Designing a minibinder against the methionine-rich edge of CusF

How does a small protein hold on to an exposed strand edge lined with methionines? The backbone there offers hydrogen bonds, but the side chains are greasy and flexible, and polar and charged groups lie nearby. That is the problem posed by the Cu/Ag efflux protein CusF from Roseiarcus. All structures and binding outcomes here are model predictions, and none has been measured.

The target sequence is MRRLRPVAMAIVALGLATSLAGGQEATSGIFAGHGRVEAVAPGTGALTIVHDDIEGFMPAMEMMYKVKTPDLSRDLRPGDAIDFKIDASTYTVIQVTRVLGAK

Our 63-residue starting binder is MSREKKKEMLKKIFDKFLEMAEKGEAPEEYFFMKADGVELELSVEESKEEMEKKFKEFMEKLQ

Co-folded model of the target and the binder:
Amino acid sequence: MRRLRPVAMAIVALGLATSLAGGQEATSGIFAGHGRVEAVAPGTGALTIVHDDIEGFMPAMEMMYKVKTPDLSRDLRPGDAIDFKIDASTYTVIQVTRVLGAK
Amino acid sequence: MSREKKKEMLKKIFDKFLEMAEKGEAPEEYFFMKADGVELELSVEESKEEMEKKFKEFMEKLQ
Repeated sequence: MRRLRPVAMAIVALGLATSLAGGQEATSGIFAGHGRVEAVAPGTGALTIVHDDIEGFMPAMEMMYKVKTPDLSRDLRPGDAIDFKIDASTYTVIQVTRVLGAK
Repeated sequence: MSREKKKEMLKKIFDKFLEMAEKGEAPEEYFFMKADGVELELSVEESKEEMEKKFKEFMEKLQ
């Protein structure tokens, strides 16, 4: 005669509605990236950047970005290493710092 | 980043450009991106159908 023991696990979870804001589809905020300038568009200053993964926002890729103001890219040249910040809601570069001596 | 999340993010970028191009509000005459060695270039003068076809082919080539 085999006897099976039912093990009843009753976990009484407090019915706290964890309001996980489930809006993970909407990307917002400011994200920091690192990359290298591939091109600067004349006139608009739009930046084509080859960049690393930007966690939570963008994979490693090359992409053309708008700049918030043309002066952000005025002194940048192809080949420059940069740290930058992007407004995720508009895909616009809002801050750029040239990184000296880095790859 | 997972492959699914990467493709979702690339789709959002494409949809945003398509939206702006359809409104005549694209900030540039073209859009460029390159991922996994695969390039995508779109012109605001292309039809929506041509742009969608190019994006579909781009996505199919990604890993």

The binder's first strand pairs with the target backbone at Glu62 and Met64, while its first helix lies across target Phe57, Met58, Pro59 and Met63. Every swap is made in the binder, and each mutant is compared with the parent sequence, meaning the best design so far.

We begin with Ile13→Asp + Pro27→Trp + Phe32→Leu + Lys34→Asn. Helical Ile13 touches target Met58, Met63 and Tyr91, loop residue Pro27 meets target Lys66, and Phe32 and Lys34 make the strand pairing. The mutant ranks far lower. No reliable bound arrangement emerges. A carboxylate among methionines is a plausible culprit, though any of the swaps could contribute.

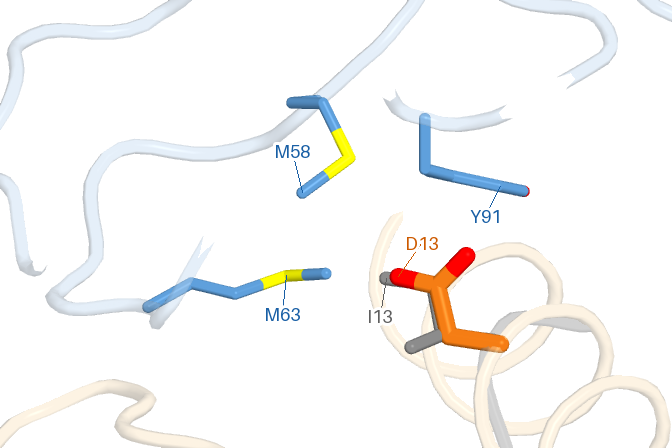
Ile13→Asp laid onto the earlier pose near target Met58, Met63 and Tyr91, with the old side chain gray, the new one orange and target residues blue. Only one of the repeated predictions is pictured each time, with dashes for its possible hydrogen bonds; the text goes by what most predictions agree on, which may be fewer bonds.

Next comes Lys12→Arg + Tyr30→Phe. From the helix, Lys12 hydrogen-bonds to the backbone of target Glu25; from the strand, Tyr30 rests on target Met64. The modelled interface improves, and this becomes the parent sequence. Arg12 keeps the backbone bond and adds one to target Thr27, while Phe30 still covers the methionine. Arginine's extra hydrogen-bond donors may explain the gain, although the swaps are not tested separately.

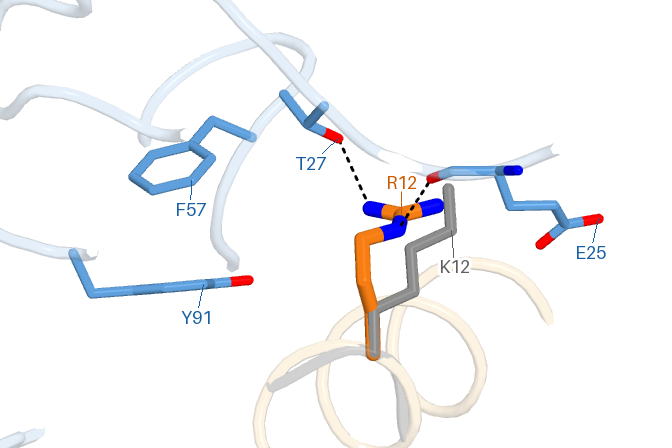
Lys12→Arg with target Glu25, Thr27, Phe57 and Tyr91.

Now take Lys6→Met + Glu28→Tyr. Lys6, in the helix, leans on target Pro59, and Glu28, in the loop, on target Thr44 and Ala46. This mutant ranks lower. Met6 keeps the proline contact, but Tyr28 trades target Thr44 for Lys66. The binder shifts and its Lys16 loses target Ser89 and Tyr91, so a change in the loop may be unsettling the helix.

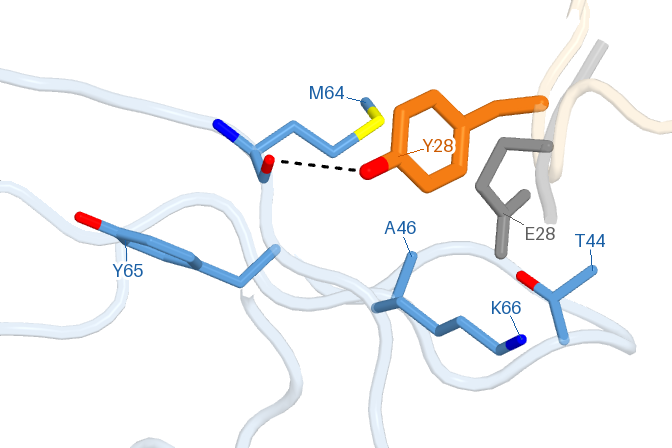
Glu28→Tyr with target Thr44, Ala46, Met64 and Lys66.

Consider Glu8→Arg + Glu25→Trp + Ala35→Val + Ser43→Ala. Helical Glu8 sits near the like charge of target Glu25. The binder's own Glu25, in the loop, and strand residues Ala35 and Ser43 make no steady contact. The modelled interface improves greatly, and all four swaps enter the parent sequence.

Arg8 forms a salt bridge with target Glu25. Trp25 lies against target Thr90 and makes a backbone hydrogen bond to Lys66. Val35 reaches target Met61, while Ala43 stays off the interface. Binder Phe17 also gains target Met63, and Arg12 now bonds to the target's Phe57 backbone. Turning repulsion into attraction and covering more surface probably both help.

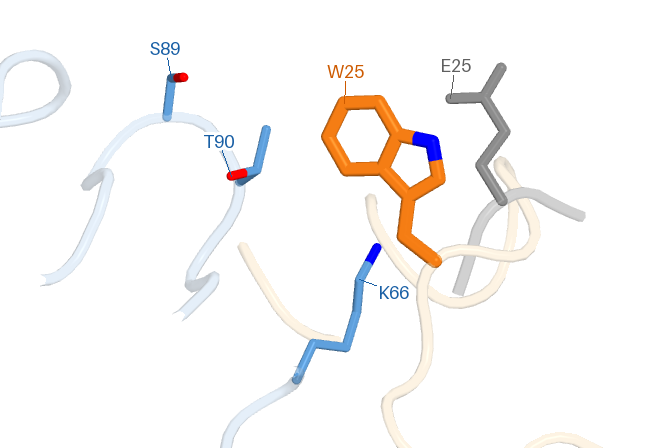
The binder's Glu25→Trp with target Lys66, Ser89 and Thr90.

We move to Arg8→Leu + Arg12→Ser + Lys16→Arg + Ala26→Thr. The two arginines engage target Glu25, helical Lys16 holds target Ser89 and Tyr91, and Ala26 in the loop grazes target Lys66. The mutant ranks much lower. Arg16 keeps the lysine's partners, but Leu8 and Thr26 find none, Ser12 only brushes target Tyr91, and the binder moves. Removing both positive charges beside the glutamate is the likely cost.

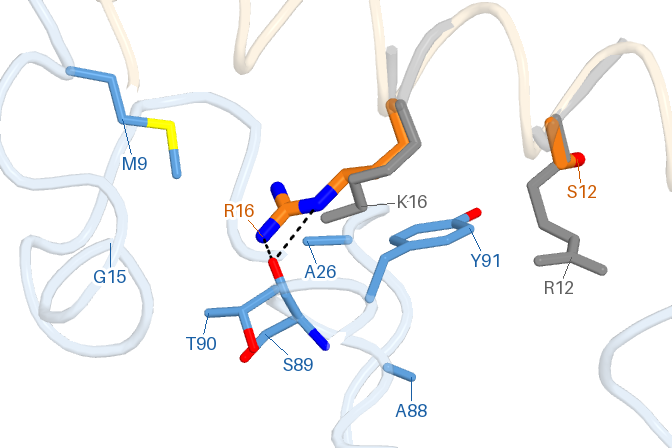
Lys16→Arg and Arg12→Ser with nearby target residues including Ser89, Thr90 and Tyr91.

In Arg8→Val + Glu28→Arg, the residues replaced are the salt-bridging arginine and a glutamate that hydrogen-bonds to target Thr44 while touching Ala41 and Met64. The modelled interface deteriorates sharply. Neither new side chain holds a contact, and in the shifted complex binder Phe17 and Met20 leave target Tyr91. Two separate polar anchors seem to have gone at once.

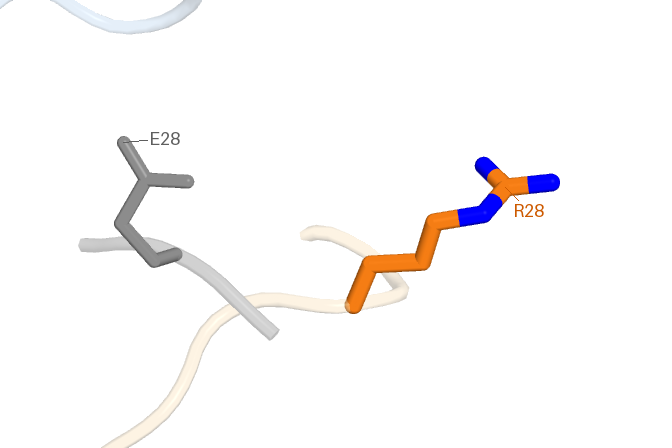
Glu28→Arg, with the old binder laid onto the new pose.

Pro27→Ile + Glu28→Thr changes only the loop, where the proline lies on target Met64 and Lys66 and the glutamate bonds to target Thr44. It ranks far below the parent sequence. Ile27 meets target Tyr91 instead, and Thr28 lies along target Met64 to Lys66, away from Thr44. Binder Phe17 and Met20 lose the tyrosine. Proline's rigidity and glutamate's reach may both help position this loop.

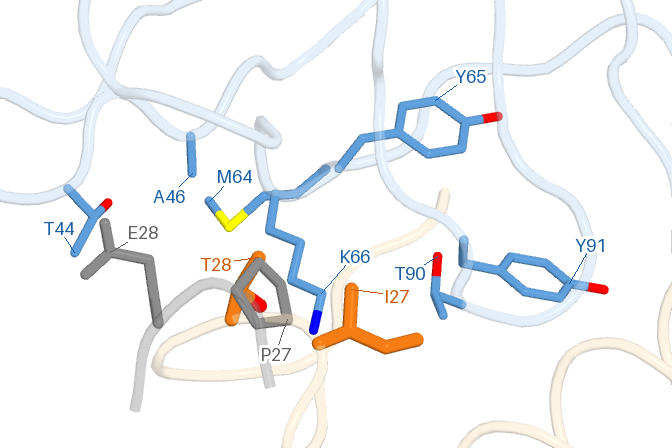
Glu28→Thr and Pro27→Ile with target Thr44, Met64, Lys66 and Tyr91.

Here is Met1→Gly + Arg8→Gln + Ala26→Glu + Val35→Phe. In the parent sequence these residues respectively touch target Pro59, pair with Glu25, skim Lys66 and sit on Met61. The result ranks much lower. The first three positions lose contact, Phe35 lands on target Pro59, and the binder shifts. Neutral glutamine cannot make a salt bridge, and the ring may be too large for valine's place.

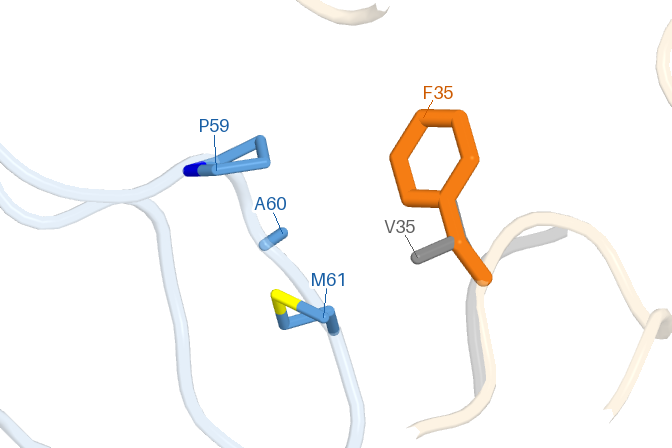
Val35→Phe with target Pro59, Ala60 and Met61.

Then we have Arg8→Leu + Arg12→Glu + Lys16→Asn + Phe30→Ile. This alters the basic helix residues facing target Glu25, Phe57, Ser89 and Tyr91, plus the ring on target Met64. The modelled interface deteriorates badly. Asn16 does hydrogen-bond to target Tyr91, but Leu8 has no partner, Glu12 and Ile30 make only glancing contact, and the binder moves. The helix has probably become a poor electrostatic match for the target's glutamate.

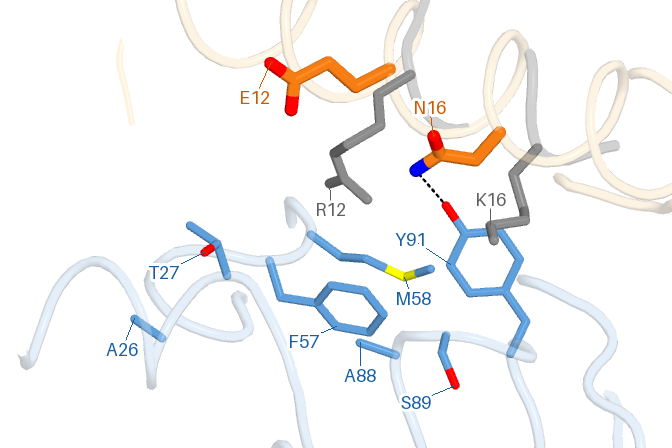
Arg12→Glu and Lys16→Asn with target Phe57, Met58, Ser89 and Tyr91.

Our next mutant is Leu10→Ile + Glu28→Gln + Phe31→Met + Phe32→Met. Leu10 and Phe31 lightly brush target Pro59 and Met64 respectively, Glu28 bonds to target Thr44, and Phe32 covers target Glu62 and Met64. It ranks far lower. Ile10 changes little and Met31 touches nothing steadily. Met32 preserves the strand pairing but stops covering the methionine, and Gln28 retains only target Met64. Even a similarly shaped amide misses the threonine here, which hints that the carboxylate matters.

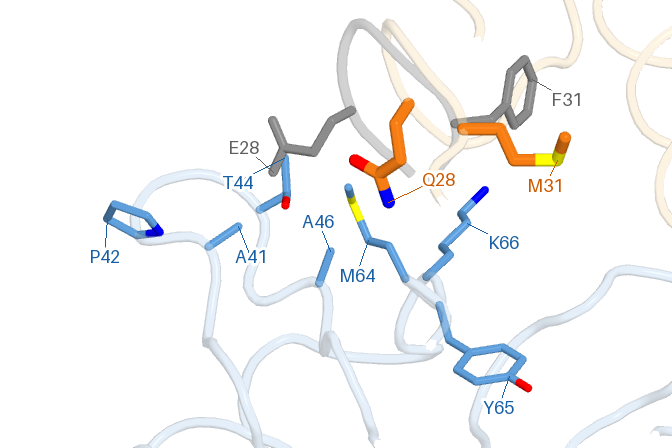
Glu28→Gln and Phe31→Met with target Ala41, Thr44, Met64 and Lys66.

Turn to Lys5→Gln + Lys6→Trp + Pro27→Ala + Glu28→Met. The helical lysines touch target Gly23 and Pro59, while the loop pair spans target Ala41, Thr44, Met64 and Lys66. The modelled interface deteriorates markedly. Gln5 loses contact, Trp6 stays on the proline, and Ala27 keeps only target Lys66. Met28 finds target Ala46, Met64 and Lys66, but the binder shifts. Nonpolar packing apparently does not make up for the lost hydrogen bond.

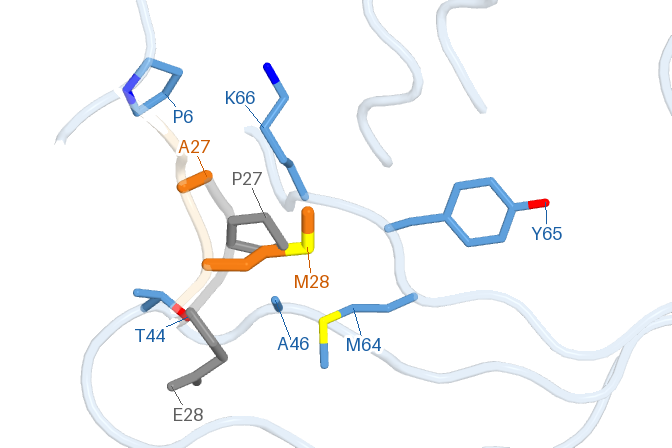
Glu28→Met and Pro27→Ala with target Thr44, Ala46, Met64 and Lys66.

Arg8→Glu + Trp25→Glu restores two starting residues, replacing the partners of target Glu25 and of target Lys66 and Thr90. The mutant ranks far lower. Neither glutamate makes steady contact, and the binder moves. Since Val35 and Ala43 remain, the arginine, the tryptophan or both evidently account for much of the earlier gain.

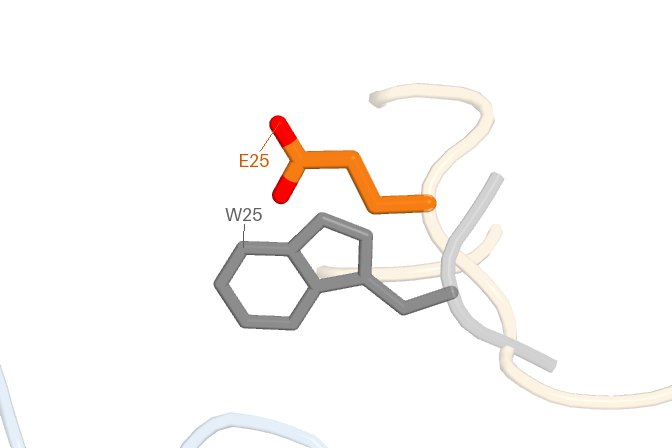
Trp25→Glu, with the old binder laid onto the new pose.

Now look at Lys5→Asn + Arg12→Lys. Lys5 touches target Gly23, and Arg12 lies against target Glu25 and Phe57, bonding to the latter's backbone. The modelled interface deteriorates greatly. Asn5 only grazes target Gly22, and Lys12 keeps the glutamate but loses the phenylalanine. Binder Trp25 also loses its backbone bond. Position 12 stays positive, so arginine's shape and donors may matter beyond charge, though the other swap could share the blame.

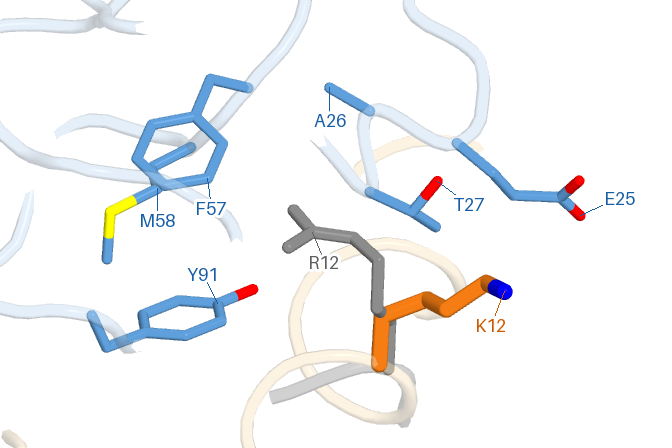
Arg12→Lys with target Glu25, Thr27 and Phe57.

With Lys5→Ser + Ile13→Tyr, we change that same lysine and the isoleucine nestled among target Met58, Met61, Met63 and Tyr91. This ranks much lower. Ser5 has no steady partner, and Tyr13 retains only target Met63 and Tyr91, both of which binder Phe17 loses. The larger ring may be crowding its neighbour out.

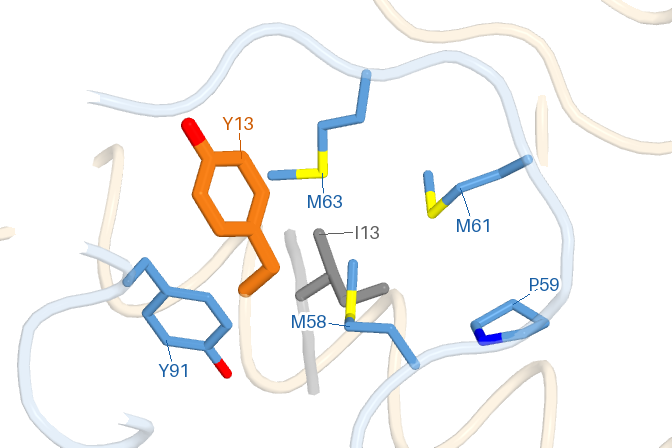
Ile13→Tyr with target Met58, Met61, Met63 and Tyr91.

Another pairing is Arg8→Gln + Phe30→Met, at the salt bridge to target Glu25 and the ring on target Met64. The modelled interface deteriorates steeply. Met30 keeps its partner, whereas Gln8 has none. New contacts appear elsewhere, but binder Phe17 and Met20 leave target Tyr91. The missing salt bridge is the likelier cause, since every mutant that removes Arg8 ranks far lower, albeit always alongside other swaps.

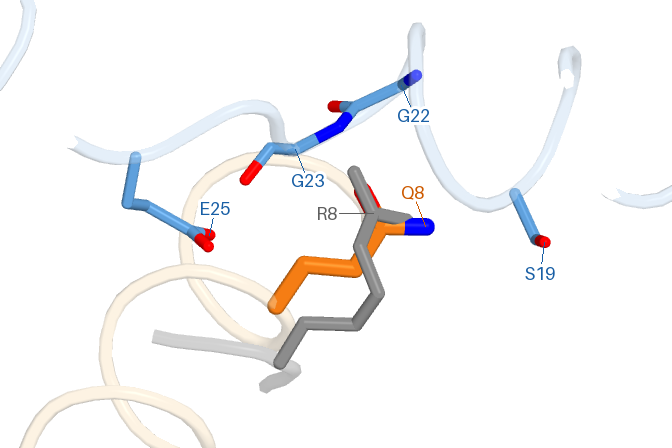
Arg8→Gln with target Ser19, Gly22, Gly23 and Glu25.

Take Ala26→Asp + Glu28→Val, where the alanine skims target Lys66 and the glutamate bonds to target Thr44. The mutant ranks far lower. Neither replacement makes steady contact, and binder Phe17 and Met20 again lose target Tyr91. An acid at position 26 apparently cannot stand in for the one at 28. The local contacts do not explain why those helix residues let go so often.

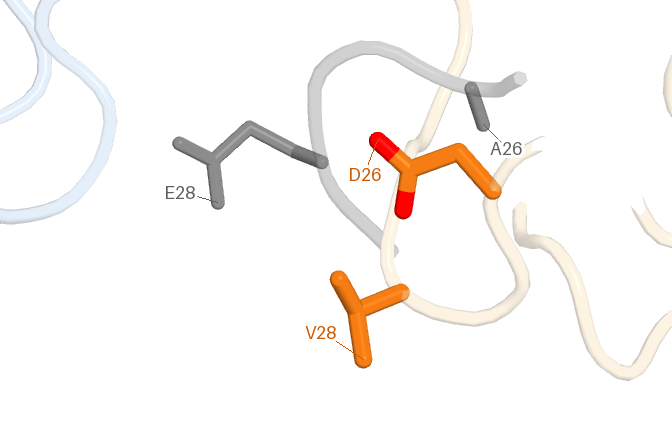
Glu28→Val and Ala26→Asp, with the old binder laid onto the new pose.

The best design therefore carries Glu8→Arg + Lys12→Arg + Glu25→Trp + Tyr30→Phe + Ala35→Val + Ser43→Ala. It ranks far higher than the start, and its interface is confidently predicted.

Its sequence is MSREKKKRMLKRIFDKFLEMAEKGWAPEEFFFMKVDGVELELAVEESKEEMEKKFKEFMEKLQ

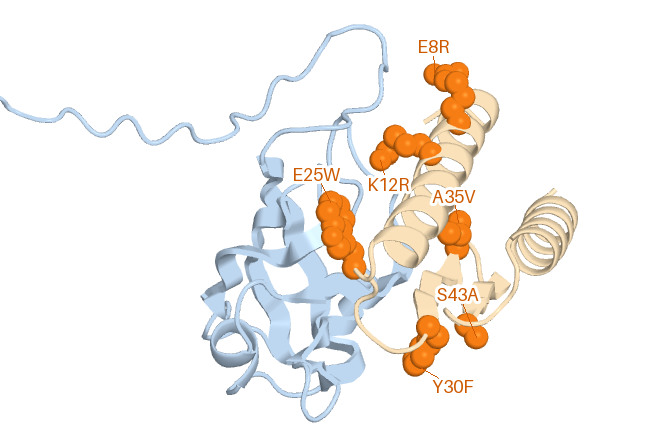
The whole final complex, with the target pale blue, the binder pale orange and side chains that differ from the start as orange spheres.

So what does this target want? The predictions favor a hydrophobic centre held between polar anchors. Binder residues 32 and 34 pair with the strand edge, with Phe30 and Phe32 covering target Met64. Met9, compact Ile13, Phe17, Met20, Met33 and Val35 supply nonpolar surface for target Met58, Met61, Met63 and Tyr91. On the helix, the predictions favor arginines at 8 and 12 facing target Glu25 and Phe57, with Lys16 reaching the target's Ser89 backbone. In the loop, they favor a large aromatic at 25 against target Thr90, proline at 27, and glutamate at 28 bonding to target Thr44.

They argue against acids or neutral residues at 8 and 12, charge or extra bulk at 13, and replacing Glu28. Because the swaps always come in groups, each preference remains an inference about predicted binding.